# Mutating an antibody against a TonB C-terminal domain-containing protein

The surface this antibody Fv covers is a stretch of β-strand, an adjoining loop and one side of a helix, with charged and hydrophobic side chains intermixed. The target is a TonB C-terminal domain-containing protein from Hymenobacter sp. DG25B, possibly just one domain of it. Every structure and every effect on binding here comes from computation, not measurement.

Target sequence: MRQNYQTYQSLASTVTLRFRIIIMPDGSIKSSDLLDKEFSTDGTEYSSESSLLLEKEARKAIGTLRFAPANRQDTLLLPMKFNIQ

Starting design: VH: EVQLQESGPSLVKPSQTLSLTCSVTGDSVTNFALSWIRKFPGNKLEYMGYISISGRTYYHPSLKSRISITRDTSKNQYYLQLNSVTTEDTATYYCARYTGDYWGQGTSVTVSS VL: DIVLTQSPATLSVTPGDSVSLSCRASQSVDDYLHWYQQKSHESPRLLIKYASQSLSGIPSRFSGSGSGTDFTLSINSVETEDFGMYFCQQKGSDPLTFGGGTKLEIK

The predicted pose of the binder on its target:
């Protein structure tokens, strides 16, 4: 029981980072803000160390996004979910 | 534009529960995470915790046994409860978006006999 | 907990001076360091996010620099409206923490 509990919790840990991205009419990114950081409750959830690296990688990935031009400013709400191992 | 406003009692007796409300206009409480922060006499700020967009909560370890952050999506409000208060809980209490870009005015709470 | 040490505790200046405020973290927070201004009887106001990113509506005289453990908020040509408290906040490790603040006051 106790051994299975520890194994299950370790394998189930995730973090979801939710961003708001503001996109200018020309398709460029005006801003990206982390709206919240949500850890799973399935494992030994701890606050910060892996989520720091994942947040940095998520922001880098957002910086590579390309958007088509449009007639107005747009808002994209983007959830990004990561396994924490 | 998003606006946040704290409300609640300004005086609470020791051992009672402090209950505060954060009222939101200009956006839905389902669209952002919300933090509770307090400022003690002497200008020390403490991050008390936050409630995520999905409604999960994360608390400062020193408060975890006595704090509760909740929300009511139909009233567009967030709530803070802090149980078993002492004079050391005397502070100005703020609600703020997790992003830190919008804060309420703050509400002053004194814990005294 | 990550401790943020702000120095100096008080900085007395004449309007027009340029100043730098220091925030030092007890361990690396990468660039997850934010700066707030709080004037008397007001709520904190976010000035700089992610160590150096400016925000709409914040005067350009405010800028931030640093990464890891050492961070600086710079104010070029202080104006009378800038006097008040300045706090750094880290969001790199839970629990989120604030520095003890620097009071910017008129000389």
């Amino acid at each position: 029981m106790r051994q299975n509990y520890q194994t299950y919790q370790s394998l189930a840990s995730t973090v979801t980072l939710r961003f708001r991205i503001i996109i200018m009419p020309d398709g460029s990114i005006k801003s990206s803000d982390l709206l919240d950081k949500e850890f799973s409750t399935d494992g030994t959830e701890y606050s910060s160390e892996s989520s720091l690296l994942l947040e940095k990688e998520a922001r880098k990935a957002i910086g590579t996004l390309r958007f088509a031009p449009a007639n107005r400013q747009d808002t994209l709400l983007l959830p990004m979910k990561f396994n924490i191992q | 534009e998003v606006q946040l406003q704290e409300s609640g009692p300004s005086l609470v007796k020791p051992s009672q529960t402090l209950s505060l409300t954060c009222s939101v206009t200009g956006d839905s409480v389902t669209n952002f995470a919300l933090s509770w922060i307090r400022k003690f006499p002497g200008n020390k700020l403490e991050y008390m915790g936050y409630i995520s967009i999905s409604g999960r909560t994360y608390y400062h370890p020193s408060l975890k046994s006595r704090i509760s952050i909740t929300r009511d999506t139909s009233k567009n409000q967030y709530y803070l409860q802090l149980n078993s208060v002492t004079t050391e809980d005397t502070a100005t209490y703020y609600c703020a978006r997790y992003t830190g870009d919008y804060w309420g005015q703050g509400t002053s709470v004194t814990v005294s006999s | 907990d990550i401790v943020l040490t702000q120095s100096p505790a008080t900085l007395s200046v004449t309007p027009g001076d340029s100043v730098s405020l220091s925030c030092r973290a007890s361990q690396s927070v990468d660039d997850y360091l934010h700066w707030y201004q709080q004037k008397s009887h007001e709520s904190p106001r976010l000035l700089i996010k992610y160590a150096s990113q400016s925000l709409s509506g914040i005067p350009s005289r405010f800028s931030g620099s640093g990464s890891g453990t050492d961070f600086t908020l710079s104010i070029n040509s202080v104006e009378t409206e800038d006097f008040g408290m300045y706090f750094c906040q880290q969001k790199g490790s839970d629990p989120l923490t604030f520095g003890g603040g620097t009071k910017l006051e008129i000389k």

Numbering is sequential along each chain. Antibody residues are marked VH or VL, and unmarked residues belong to the target. Each variant is made from the running best and compared with it.

## VH alanine 33 to lysine, VL valine 29 to glycine

VH Ala33 rests against Asp36, while VL Val29 only grazes Leu52. What happens when the first grows and the second shrinks?

Result: Computed binding drops sharply, and no reliable pose emerges. Lysine may crowd the target's strand, or glycine may loosen CDR-L1; the pair does not separate these possibilities.

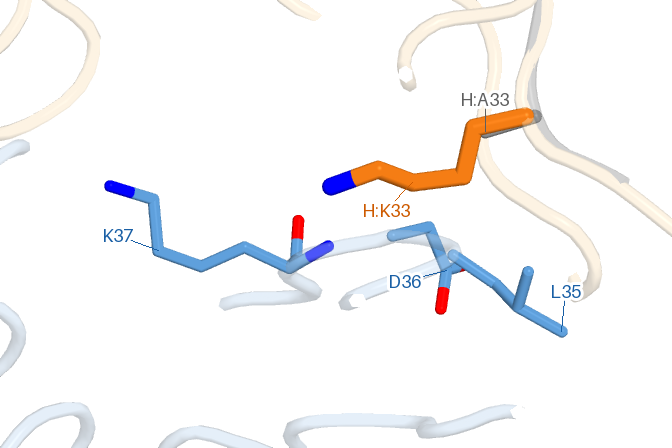
VH alanine 33 to lysine, overlaid near Leu35, Asp36 and Lys37, with the old side chain gray, the new one orange and target residues blue. The close-ups each come from a single predicted structure, whose polar contacts are dashed; some don't hold up in repeat predictions, and the text doesn't count them.

## VH arginine 56 to tyrosine, VH tyrosine 58 to glutamate

VH Arg56 forms a salt bridge with Glu38, and VH Tyr58 lies against Phe39 and hydrogen-bonds to its backbone. How does replacing both fare?

Result: The pair is predicted to be neutral. The antibody docks differently, with VH Tyr56 hydrogen-bonding to Arg20 and VH Glu58 forming a salt bridge to it, perhaps offsetting the lost contacts.

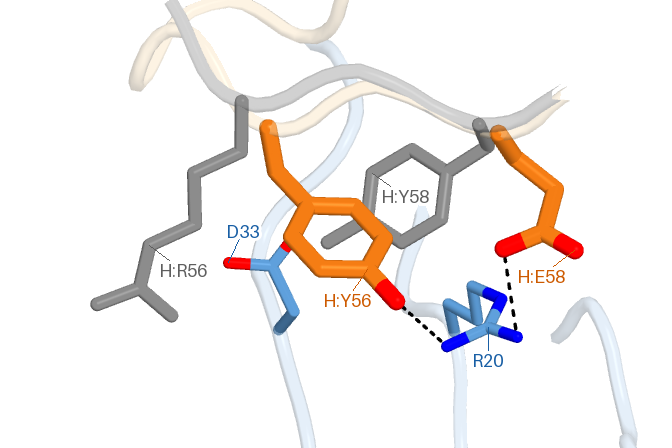
VH arginine 56 to tyrosine and tyrosine 58 to glutamate, with Arg20 and Asp33.

## VL tyrosine 50 to arginine

VL Tyr50 leans on Arg59. What does arginine do in its place?

Result: The variant is predicted to bind more weakly, and its placement is uncertain. A positive charge beside Arg59 plausibly brings repulsion where the ring offered packing.

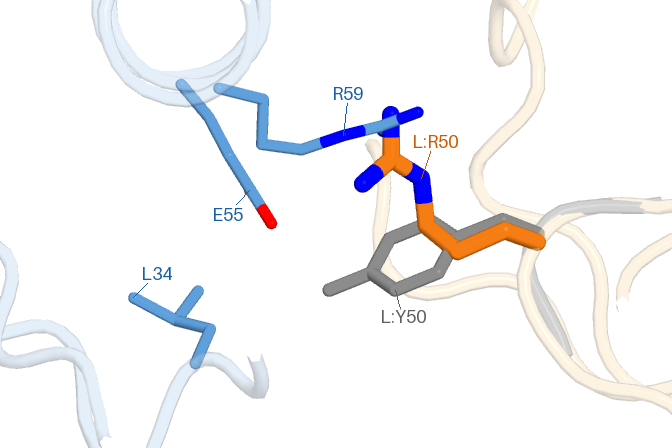
VL tyrosine 50 to arginine, overlaid near Leu34, Glu55 and Arg59.

## VH serine 54 to asparagine

VH Ser54 hydrogen-bonds to Glu38. Does a longer polar side chain change matters?

Result: Computed binding stays about level. VH Asn54 instead bonds to Glu55, Arg59 and the Leu34 backbone, while VL Asp30 loses its salt bridge to Lys56. Gains and losses may cancel.

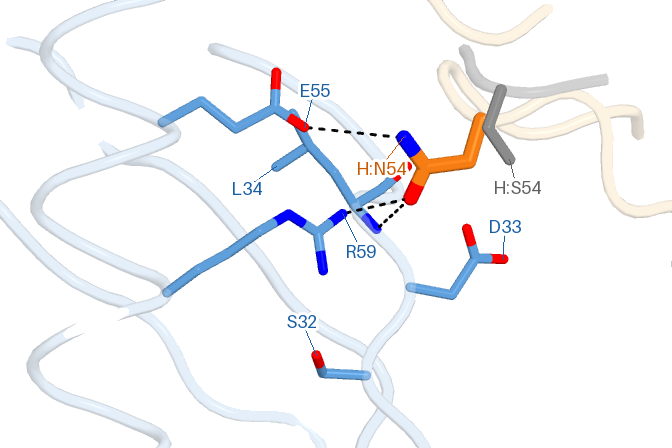
VH serine 54 to asparagine, with Leu34, Glu55 and Arg59.

## VH arginine 56 to histidine

What if histidine, shorter and mostly uncharged, replaces the arginine that pairs with Glu38?

Result: The predicted effect is negligible. In an altered pose, VH His56 touches and hydrogen-bonds to Asp33, which may compensate for the salt bridge.

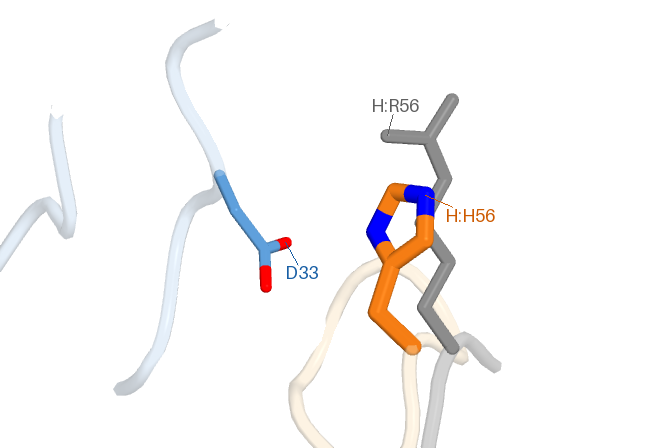
VH arginine 56 to histidine, with Asp33.

## VH arginine 56 to serine, VL serine 93 to aspartate

VH Arg56 pairs with Glu38, and VL Ser93 hydrogen-bonds to Ser48. What follows from changing them together?

Result: This variant is predicted to be neutral too. The pose shifts, VH Ser56 bonds to Asp33, and VL Asp93 finds no lasting partner. The Glu38 salt bridge seems replaceable, so the starting design remains the running best.

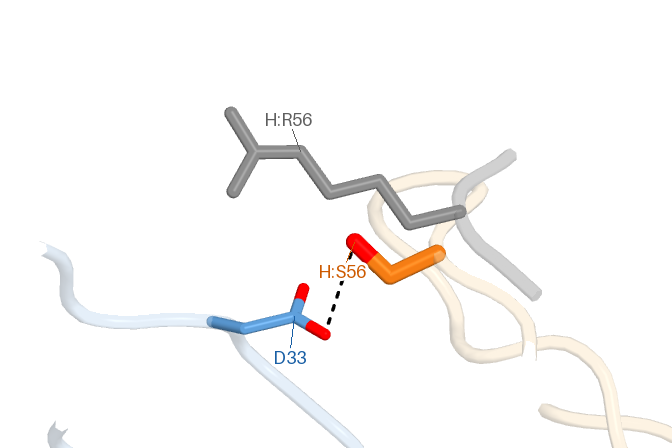
VH arginine 56 to serine, with Asp33.

## VH alanine 33 to glycine, VH arginine 56 to lysine

VH Ala33 contacts Asp36, and VH Arg56 pairs with Glu38. What comes of removing a methyl group from one and swapping the charged group of the other?

Result: Computed binding goes up, and both mutations enter the running best. VH Gly33 makes a backbone-to-backbone hydrogen bond with Leu35. VH Lys56 lies along Glu38 and bonds to the backbones of Phe39 and Ser40. Glycine may let the strand approach more closely, but neither mutation can be credited alone.

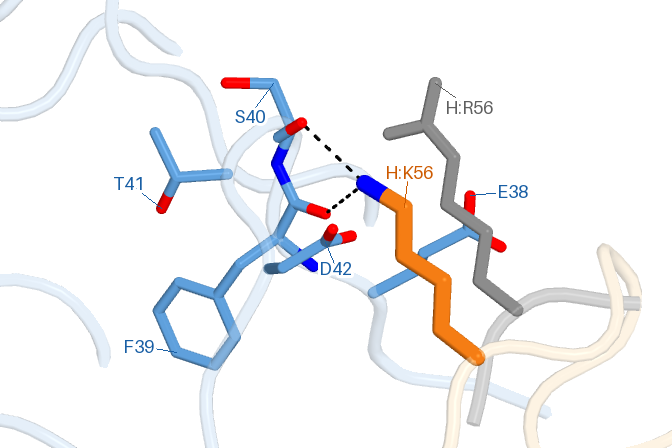
VH arginine 56 to lysine, with Glu38, Phe39 and Ser40.

## VL aspartate 30 to glycine

VL Asp30 sits against Lys56 in a salt bridge. What is the effect of removing its side chain?

Result: The predicted effect is strongly negative, with no dependable pose. Losing the charge pair, and perhaps making the loop more flexible, probably weakens the hold on the helix.

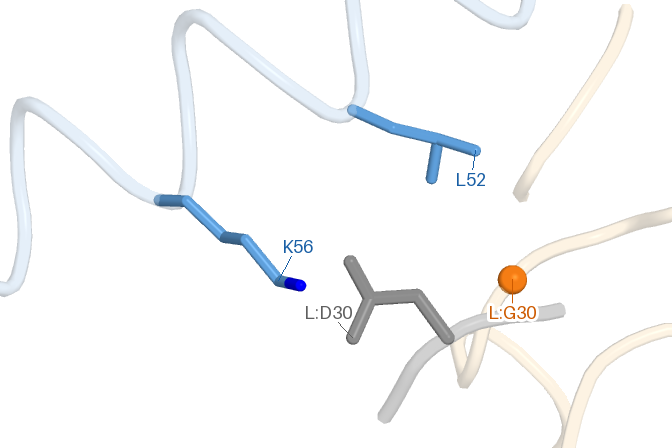
VL aspartate 30 to glycine, with Leu52 and Lys56.

## VH tyrosine 50 to glutamate

VH Tyr50 hydrogen-bonds to Asp36 and the Lys37 backbone. How does an acid fare here?

Result: The mutation is predicted to be highly deleterious. The antibody binds in another pose, where VH Glu50 pairs with Arg20. Repulsion from Asp36 may disfavor the original arrangement.

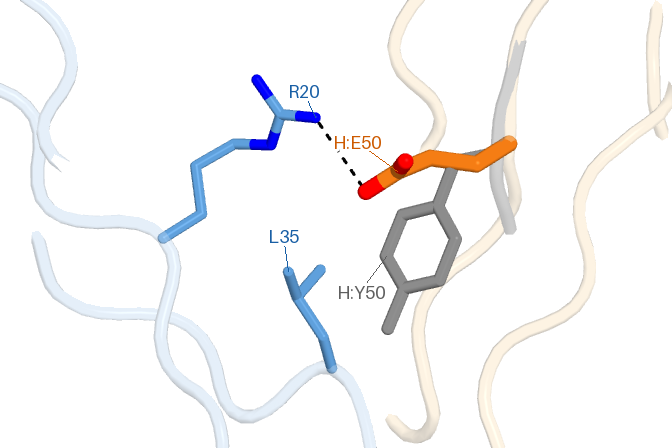
VH tyrosine 50 to glutamate, with Arg20 and Leu35.

## VL aspartate 94 to phenylalanine

VL Asp94 touches Ser47 and hydrogen-bonds to it through its own backbone. What does an aromatic ring do here?

Result: The variant is predicted to bind more tightly and becomes the running best. VL Phe94 packs against Tyr46, which also gains a hydrogen bond from VH Tyr98. A ring probably suits this aromatic neighbor better than a carboxylate does.

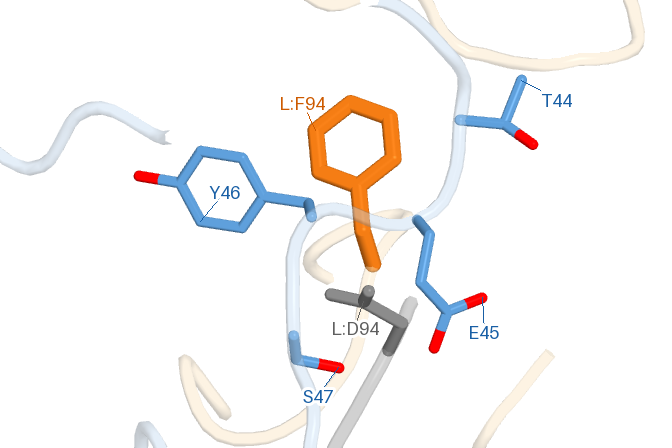
VL aspartate 94 to phenylalanine, with Tyr46 and Ser47.

## VH serine 52 to asparagine, VH aspartate 101 to glutamate

VH Ser52 hydrogen-bonds to Glu38, and VH Asp101 lies near the similarly charged Asp33. What if both get larger?

Result: Computed binding goes down steeply. VH Asn52 contacts Asp36 and bonds to the Lys37 backbone, while VH Glu101 pairs with Arg20 but stays near Asp33. VH Gly33 loses its backbone bond to Leu35, suggesting that one or both mutations disturb the fit along the strand.

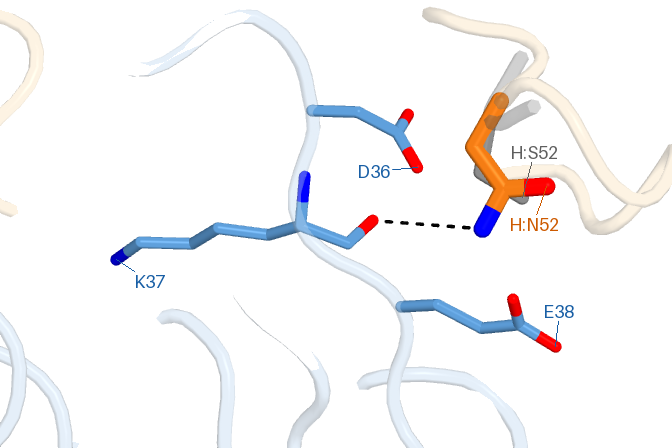
VH serine 52 to asparagine, with Asp36, Lys37 and Glu38.

## VH phenylalanine 32 to tyrosine

VH Phe32 packs against Leu35. Does an added hydroxyl matter?

Result: It is predicted to be beneficial and joins the running best. VH Tyr32 keeps the Leu35 contact and hydrogen-bonds to Arg20, though VH Asp27 loses its salt bridge to that arginine. The likely advantage is that one side chain now serves both a hydrophobic and a polar neighbor.

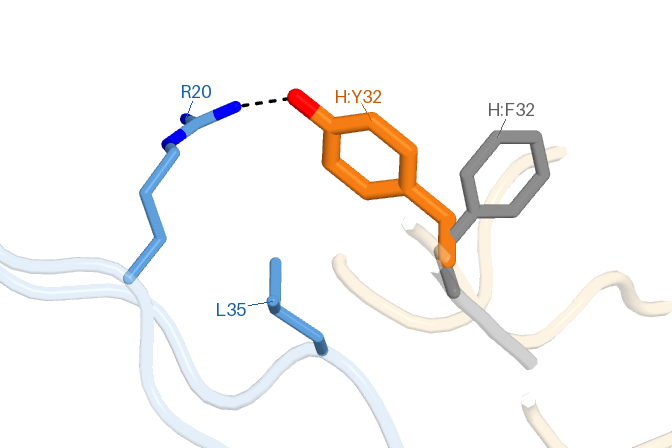
VH phenylalanine 32 to tyrosine, with Arg20 and Leu35.

## VL glycine 92 to tyrosine

VL Gly92 just brushes Tyr46, Ser47 and Leu52. What happens with a large side chain here?

Result: Computed binding goes down. VL Tyr92 packs against Leu52, but neighboring VL Ser93 loses its hydrogen bond to Ser47. The ring may nudge CDR-L3 out of position.

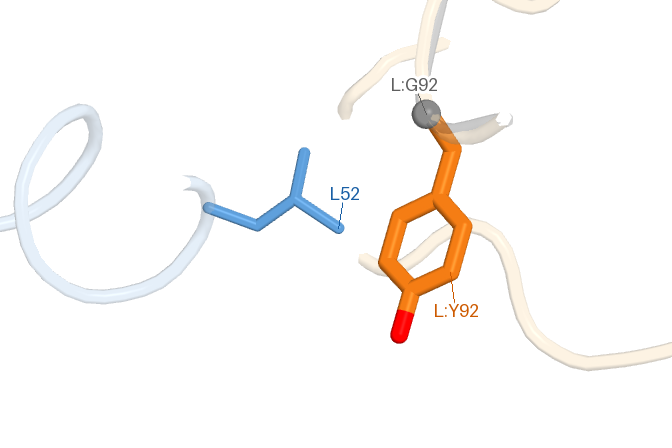
VL glycine 92 to tyrosine, with Leu52.

## VH serine 52 to phenylalanine

VH Ser52 nestles against Asp36 and Glu38, hydrogen-bonding to the latter. How does phenylalanine compare?

Result: The variant is predicted to bind far more weakly. The ring touches Asp36, Lys37 and Glu38 but cannot replace the hydrogen bond. VH Tyr50 and VH Tyr58 also lose their bonds to the target backbone. Together with the asparagine variant, this suggests there is little spare room.

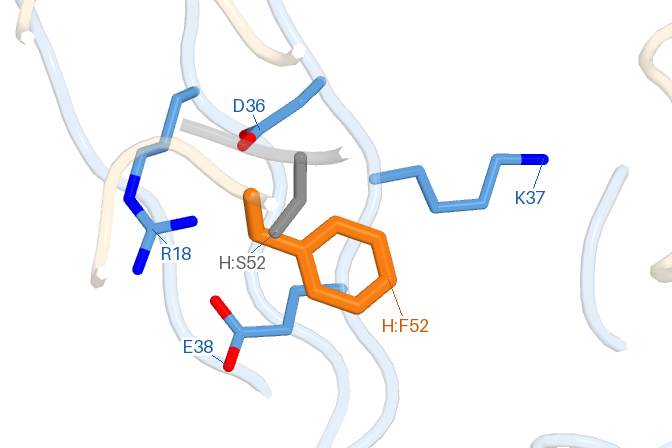
VH serine 52 to phenylalanine, with Asp36, Lys37 and Glu38.

## VH threonine 99 to lysine, VL aspartate 31 to glutamine

VH Thr99 contacts Leu35, and VL Asp31 forms a salt bridge with Arg59. What comes of adding one charge and removing another?

Result: The predicted effect is large and negative. VH Lys99 pairs with Asp33, VL Gln31 has no stable contact, and VH Tyr98 loses its bond to Tyr46. The new salt bridge apparently cannot cover the losses, though either mutation could be responsible.

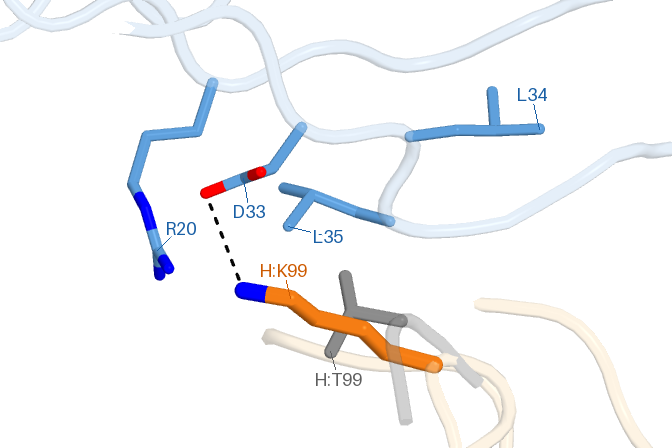
VH threonine 99 to lysine, with Asp33, Leu34 and Leu35.

## Which design comes out best?

The best design combines VH phenylalanine 32 to tyrosine, VH alanine 33 to glycine, VH arginine 56 to lysine and VL aspartate 94 to phenylalanine. It is predicted to bind far more tightly than the start, with a confidently modelled interface.

Final design: VH: EVQLQESGPSLVKPSQTLSLTCSVTGDSVTNYGLSWIRKFPGNKLEYMGYISISGKTYYHPSLKSRISITRDTSKNQYYLQLNSVTTEDTATYYCARYTGDYWGQGTSVTVSS VL: DIVLTQSPATLSVTPGDSVSLSCRASQSVDDYLHWYQQKSHESPRLLIKYASQSLSGIPSRFSGSGSGTDFTLSINSVETEDFGMYFCQQKGSFPLTFGGGTKLEIK

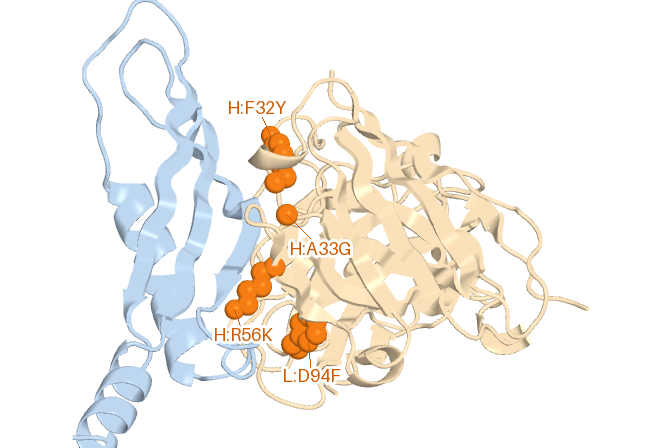
The final complex, with the target pale blue, the antibody pale orange and the mutated side chains as orange spheres.

## What does this target want from a binder?

Along the strand from Leu35 to Phe39, the predictions favor a close fit with hydrogen bonds to the target backbone. These come from VH Tyr50, VH Tyr58 and the jointly introduced VH Gly33 and VH Lys56, with a small VH Ser52 bonding to Glu38. VH positions 54 and 56 tolerate other residues, though their partners change.

Aromatic rings are favored at VH 32, where tyrosine spans Leu35 and Arg20, and at VL 94, against Tyr46. On the helix, the predictions favor keeping VL Asp30 opposite Lys56, and VL Asp31 and VL Tyr50 beside Arg59.

They disfavor bulk at VH 52 or VL 92, glutamate at VH 50, arginine at VL 50, and new salt bridges gained at the expense of the existing fit.